Researcher: The target is a DUF2935 domain-containing protein from Bacillota.

Target sequence: MLFVYGDKMPLRILDEADFWKQQEAEHTVVIRQLVHNLEPRFVRALQVWEQMLERTRAAVRRMIELFVWTDPRAAAVFHGELLHLIDHCLRESRAFIHLLDQLGVESPAMYSNPTVMVVLNHIRRESEYFIGVAQAILAGHRRYTVQGAAAG

Starting nanobody, numbered sequentially: QVQLQESGGGLVAAGGSLRLSCAASGNSFSLYAYGWYRQAPGKERELVASIDVVGDTNYADSVKGRFTISRDNAKNTVYLAMASLKPEDTAVYYCAAAELPYSSDDLSNEENWEYWGQGTQVTVSS

Modeller: All structures and outcomes here are computed predictions, not measurements.

Researcher: The first design carries Val53Asn in CDR2 and Leu100Ile, Ser103Asp and Ser104Asp in CDR3. Val53 rests on target Met52 and Leu100 on Ala95; neither serine makes lasting contact. Do these substitutions make a better binder?

Modeller: Yes, by prediction, and this becomes the baseline. Ile100 reaches target Trp49 as well as Ala95, binder Ser30 settles against Met52, and Asn53 grazes Val48, Trp49 and Met52. The aspartates find no partner. Added nonpolar packing may help, but no substitution is isolated.

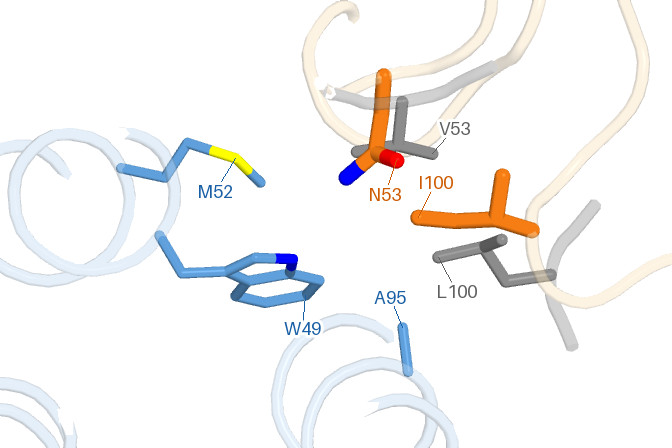
Val53Asn and Leu100Ile near Trp49, Met52 and Ala95, with old side chains gray, new ones orange and target residues blue. Dashes in these pictures mark polar contacts in a single prediction; the text counts only contacts that most of the models share.

Researcher: In CDR3, Glu99 forms a salt bridge with target Arg91, and Pro101 lies against Ala95 and His98. Say what Glu99Ser with Pro101Ile does to the interaction.

Modeller: It loosens the predicted interaction sharply, leaving no reliable pose. Serine cannot supply the charge, and replacing proline may relax the loop's shape.

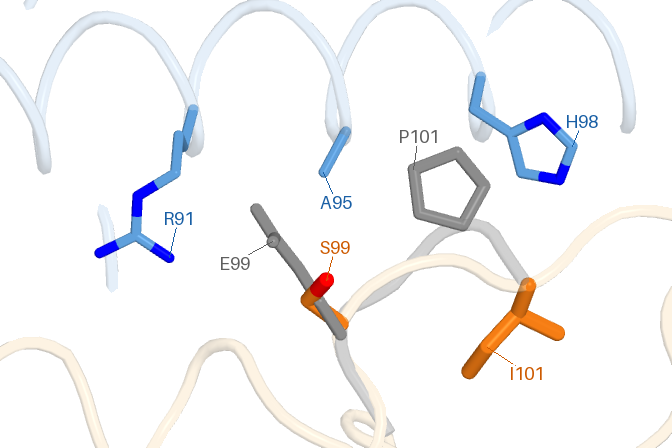
Glu99Ser and Pro101Ile overlaid on the baseline pose, with target Arg91, Ala95 and His98.

Researcher: Leu31 in CDR1 sits against target His88, Arg91 and Glu92. Could Leu31Asp, with Pro101Glu at the Ala95 and His98 contact, cost the binder some grip?

Modeller: Yes, the modelled grip loosens greatly, and the binder cannot be placed with confidence. Both packing residues become acids, which are costly to bury, and Asp31 might repel target Glu92.

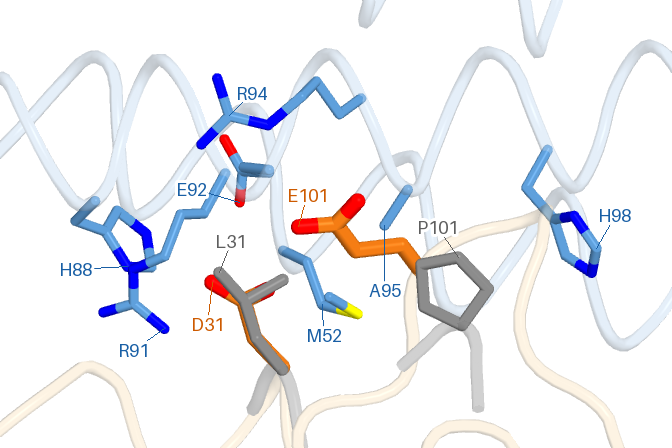
Leu31Asp and Pro101Glu overlaid on the baseline pose, with target His88, Arg91, Glu92, Ala95 and His98.

Researcher: Beside Leu31, Tyr32 hydrogen-bonds to target Arg91. Predict the consequence of Leu31Ile and Tyr32Asn for engagement.

Modeller: Probably much weaker engagement. The binder adopts another pose, where neither new residue holds a contact. Isoleucine branches closer to the backbone and asparagine has less reach than tyrosine, so either could unseat CDR1.

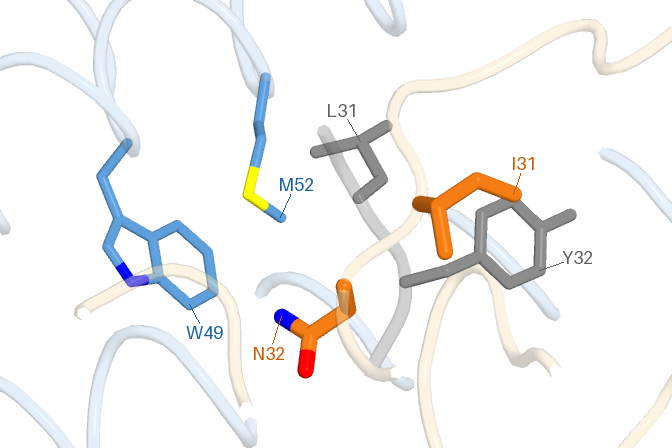
Leu31Ile and Tyr32Asn, with the baseline overlaid on the new pose, near target Trp49 and Met52.

Researcher: Asp106 and Glu114 in CDR3 have no stable target contacts. Do Asp106Ala and Glu114Asp improve the binder?

Modeller: No, it is predicted to be far worse. The replacements also stay clear of the target, so contacts don't explain this.

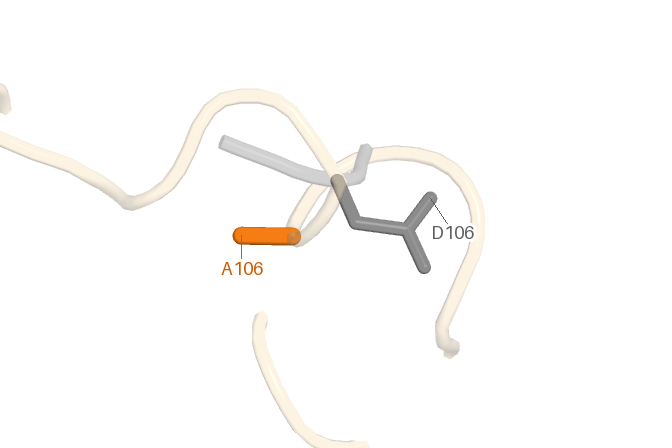
Asp106Ala, with the baseline overlaid on the new pose and no target residue close enough to draw.

Researcher: Leu31 meets target His88, Arg91 and Glu92, while Asn53 skims Val48, Trp49 and Met52. Say what Leu31Trp with Asn53Met does.

Modeller: The computed interaction loosens severely, and no convincing pose emerges. Both side chains grow, and the rigid tryptophan in particular may not fit.

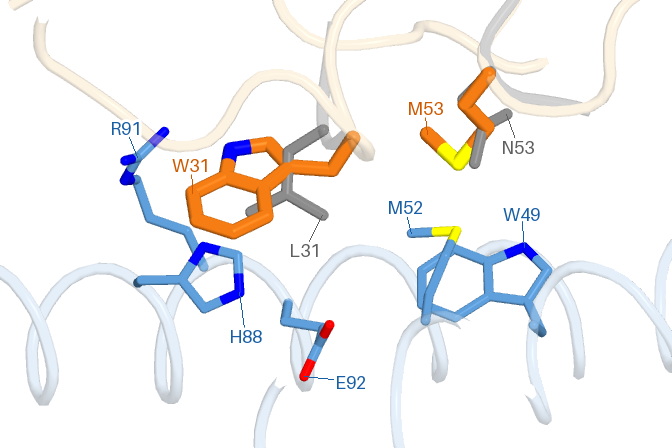
Leu31Trp and Asn53Met overlaid on the baseline pose, with target Trp49, Met52, His88, Arg91 and Glu92.

Researcher: Ser28 in CDR1 hydrogen-bonds to target His88 and Arg91, and Asp56 in CDR2 pairs with Arg44. Could Ser28Ala and Asp56Glu, plus Glu99Tyr at the Arg91 salt bridge and Pro101Val beside His98, cost some grip?

Modeller: Yes, a great deal in the prediction, which gives no dependable pose. Losing both a hydroxyl and a carboxylate that hold target Arg91 is a plausible cause.

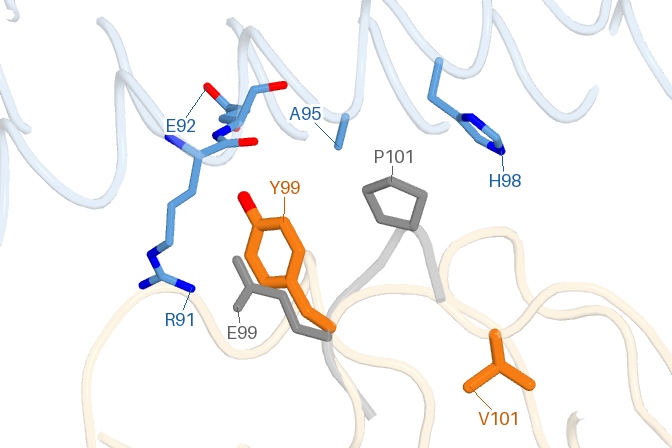
Glu99Tyr and Pro101Val overlaid on the baseline pose, with target Arg91, Glu92, Ala95 and His98.

Researcher: Asn53 only brushes the target, and Asp106 has no steady partner. Predict the consequence of Asn53Val with Asp106Ala.

Modeller: Probably far weaker engagement. Val53 returns to target Met52 while binder Ser30 loses it, and Ala106 makes no contact. Both designs with Asp106Ala fare badly, so that aspartate may support the loop, though it never changes alone.

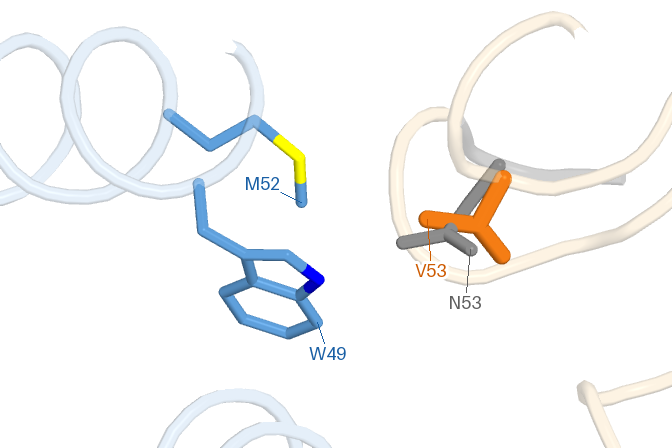
Asn53Val near target Trp49 and Met52.

Researcher: Ser28 bonds to target His88 and Arg91, and Asp56 to Arg44. Does Ser28Ala with Asp56Tyr make a better binder?

Modeller: No, a much worse one by prediction, without a trustworthy pose. Alanine lacks the hydroxyl and tyrosine the charge, so polar anchors on separate loops are probably lost together.

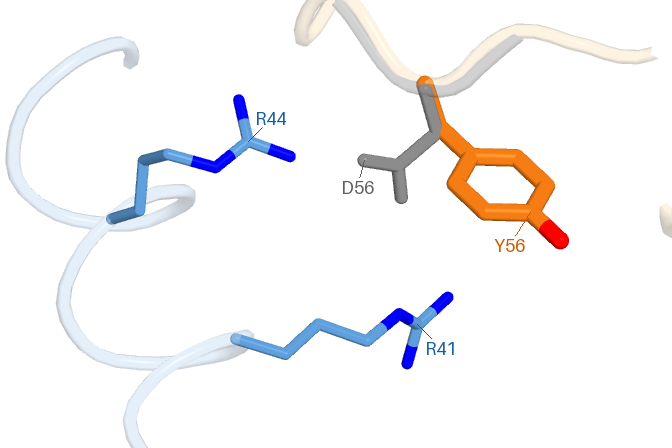
Asp56Tyr overlaid on the baseline pose, with target Arg41 and Arg44.

Researcher: Ile100 lies on target Trp49 and Ala95; Tyr102, Asp106 and Ser108 make no lasting contact. Say what Ile100Leu, Tyr102Phe, Asp106Pro and Ser108Arg do in CDR3.

Modeller: They loosen the modelled interaction, so the baseline stands. Leu100 loses Trp49 and hardly reaches Ala95, Phe102 grazes His98, and Pro106 and Arg108 find no partner. Binder Ser28 also stops packing against His88. Isoleucine's shape may fit this surface better.

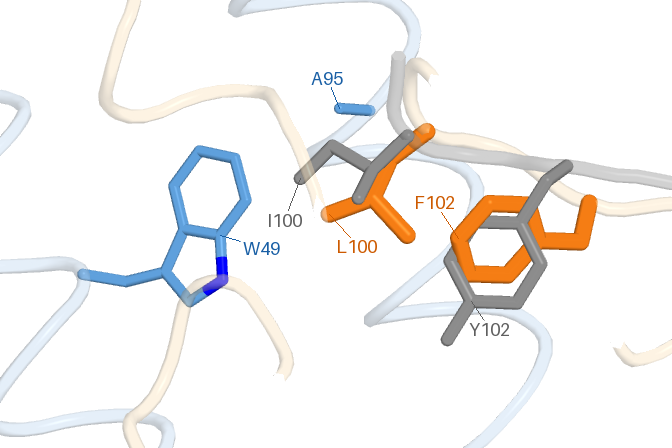
Ile100Leu and Tyr102Phe, with target Trp49 and Ala95.

Researcher: Ser28 and Leu31 both touch target His88 and Arg91, and Leu31 also meets Glu92. Could Ser28Glu with Leu31Met cost some grip?

Modeller: No, the predicted grip tightens, and this is the new baseline. Glu28 keeps its hold on His88 and forms a salt bridge with Arg91. Met31 trades His88 for target Met52, retaining Arg91 and Glu92.

The pose shifts too. Binder Asp52 and Asn53 now hydrogen-bond to target Gln102, although Asp52 comes near the like-charged Glu106, and binder Val54 leaves Ala45 and Val48. A charge matched to Arg91 and a flexible nonpolar chain plausibly both contribute.

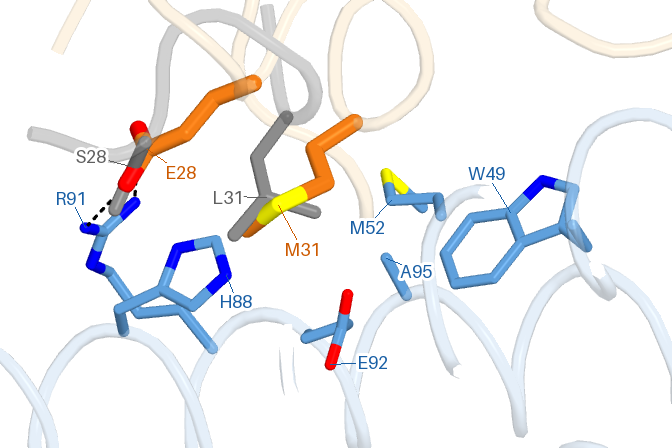
Ser28Glu and Leu31Met, with target Met52, His88, Arg91 and Glu92.

Researcher: Ser30 and Met31 both lean on target Met52, with Met31 also against Arg91 and Glu92. Predict the consequence of Ser30Val and Met31Phe.

Modeller: Probably weaker engagement. Both keep their partners and add target Trp49, and Phe31 adds His88, but binder Pro101 lets go of His98. Extra bulk in CDR1 may lever CDR3 away.

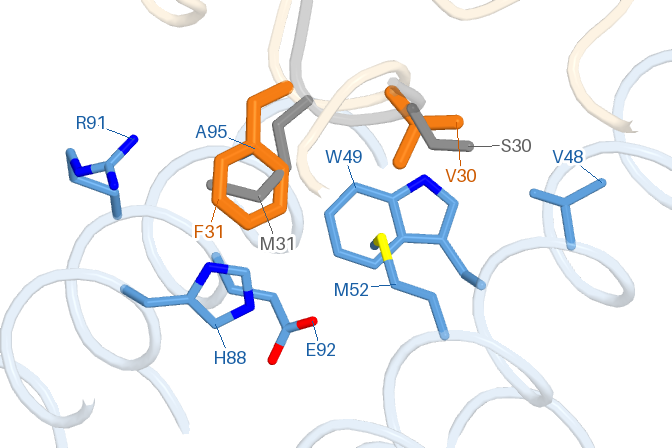
Ser30Val and Met31Phe, with target Trp49, Met52, His88, Arg91 and Glu92.

Researcher: Glu28 holds target His88 and Arg91, and Asn53 bonds to Gln102. Do Glu28Arg and Asn53Asp improve the binder?

Modeller: No, it is predicted to be much worse, with no settled pose. Arg28 would face the positive Arg91, while Asp53 adds acid to a loop already near target Glu106. Either repulsion could be responsible.

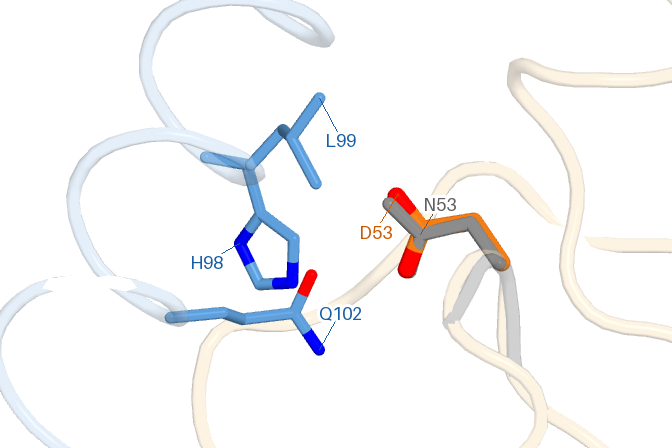
Asn53Asp overlaid on the baseline pose, with target His98, Leu99 and Gln102.

Researcher: Glu28 and Met31 flank target Arg91, Asn53 meets Gln102, and Asp105 in CDR3 grazes His98. Say what Glu28Ser, Met31Leu, Asn53Val and Asp105Glu do.

Modeller: They greatly loosen the computed interaction, and the binder docks differently. Ser28 bonds to target Arg41 and Glu106, Leu31 skims Phe42, Trp49, Leu99 and Gln102, Val53 rests on Met52, and Glu105 has no partner. Restoring these starting residues probably removes what stabilizes the baseline pose.

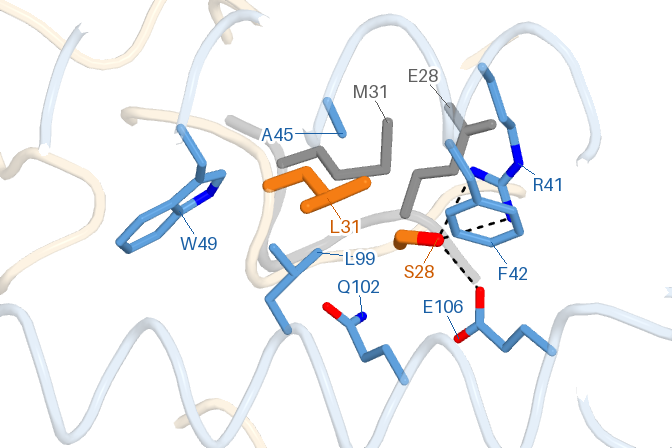
Glu28Ser and Met31Leu, with the baseline overlaid on the new pose, near target Arg41, Phe42, Trp49, Gln102 and Glu106.

Researcher: Asn53 hydrogen-bonds to target Gln102, and Asp56 now pairs with Arg41, close to Glu106. Could Asn53Thr with Asp56Glu cost some grip?

Modeller: Yes, the predicted grip loosens considerably. Glu56 keeps the Arg41 salt bridge, but Thr53 merely brushes Ala45 and Gln102. The lost amide hydrogen bond is the likelier cause.

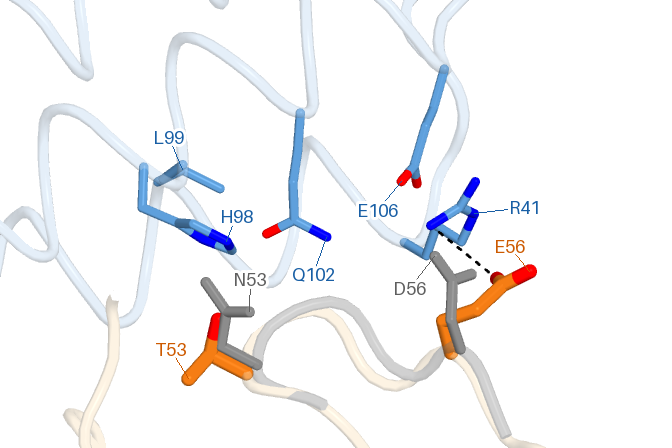
Asn53Thr and Asp56Glu, with target Arg41, Gln102 and Glu106.

Researcher: Glu28 grips target His88 and Arg91, Ser30 touches Met52, Ile100 covers Ala95 and His98, and Asp105 grazes His98. Predict the consequence of Glu28Tyr, Ser30Ala, Ile100Leu and Asp105Leu.

Modeller: Probably much weaker engagement. Tyr28 lies on target Met52 and His88, Ala30 on Trp49 and Met52, and Leu100 on His98 alone; Leu105 makes no steady contact. Binder Asn27 gains a backbone hydrogen bond to Arg55, Met31 reaches Trp49, and Glu99 packs against Arg91. These gains apparently cannot replace Glu28's salt bridge and the Ala95 contact.

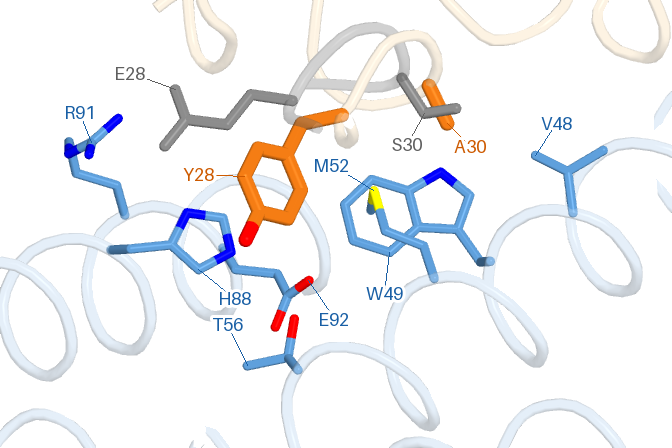
Glu28Tyr and Ser30Ala, with target Trp49, Met52, His88 and Arg91.

Researcher: Which design is best overall?

Modeller: The one combining Ser28Glu, Leu31Met, Val53Asn, Leu100Ile, Ser103Asp and Ser104Asp. It is predicted to bind far better than the start, with a confidently modelled interface.

Final sequence: QVQLQESGGGLVAAGGSLRLSCAASGNEFSMYAYGWYRQAPGKERELVASIDNVGDTNYADSVKGRFTISRDNAKNTVYLAMASLKPEDTAVYYCAAAEIPYDDDDLSNEENWEYWGQGTQVTVSS

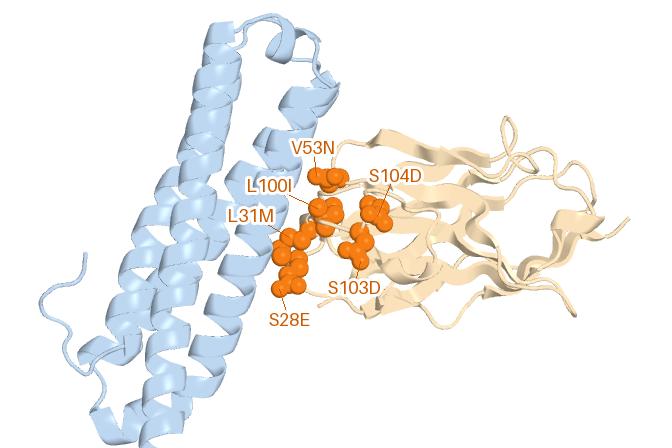
The final complex, with the target pale blue, the binder pale orange and side chains that differ from the start as orange spheres.

Researcher: What does this target want from a binder?

Modeller: On its helical face, the predictions favor acids at binder positions 28 and 99 for target Arg91, and at 56 for Arg41. They favor small Ser30 and flexible, nonpolar Met31 against target Met52, with Ile100 and Pro101 covering Arg94, Ala95 and His98. Binder Asp52 and the neutral amide of Asn53 hydrogen-bond to Gln102, while Val54 packs against Phe42 and Gln102 and bonds to Arg41 through the backbone. Framework Asn73 rests on target Val48.

The predictions disfavor aromatic bulk or an acid at binder position 31, a positive charge at 28, and replacing Asn53, Glu99, Pro101 or even the noncontacting Asp106. Because substitutions always come in groups, each of these preferences remains an inference.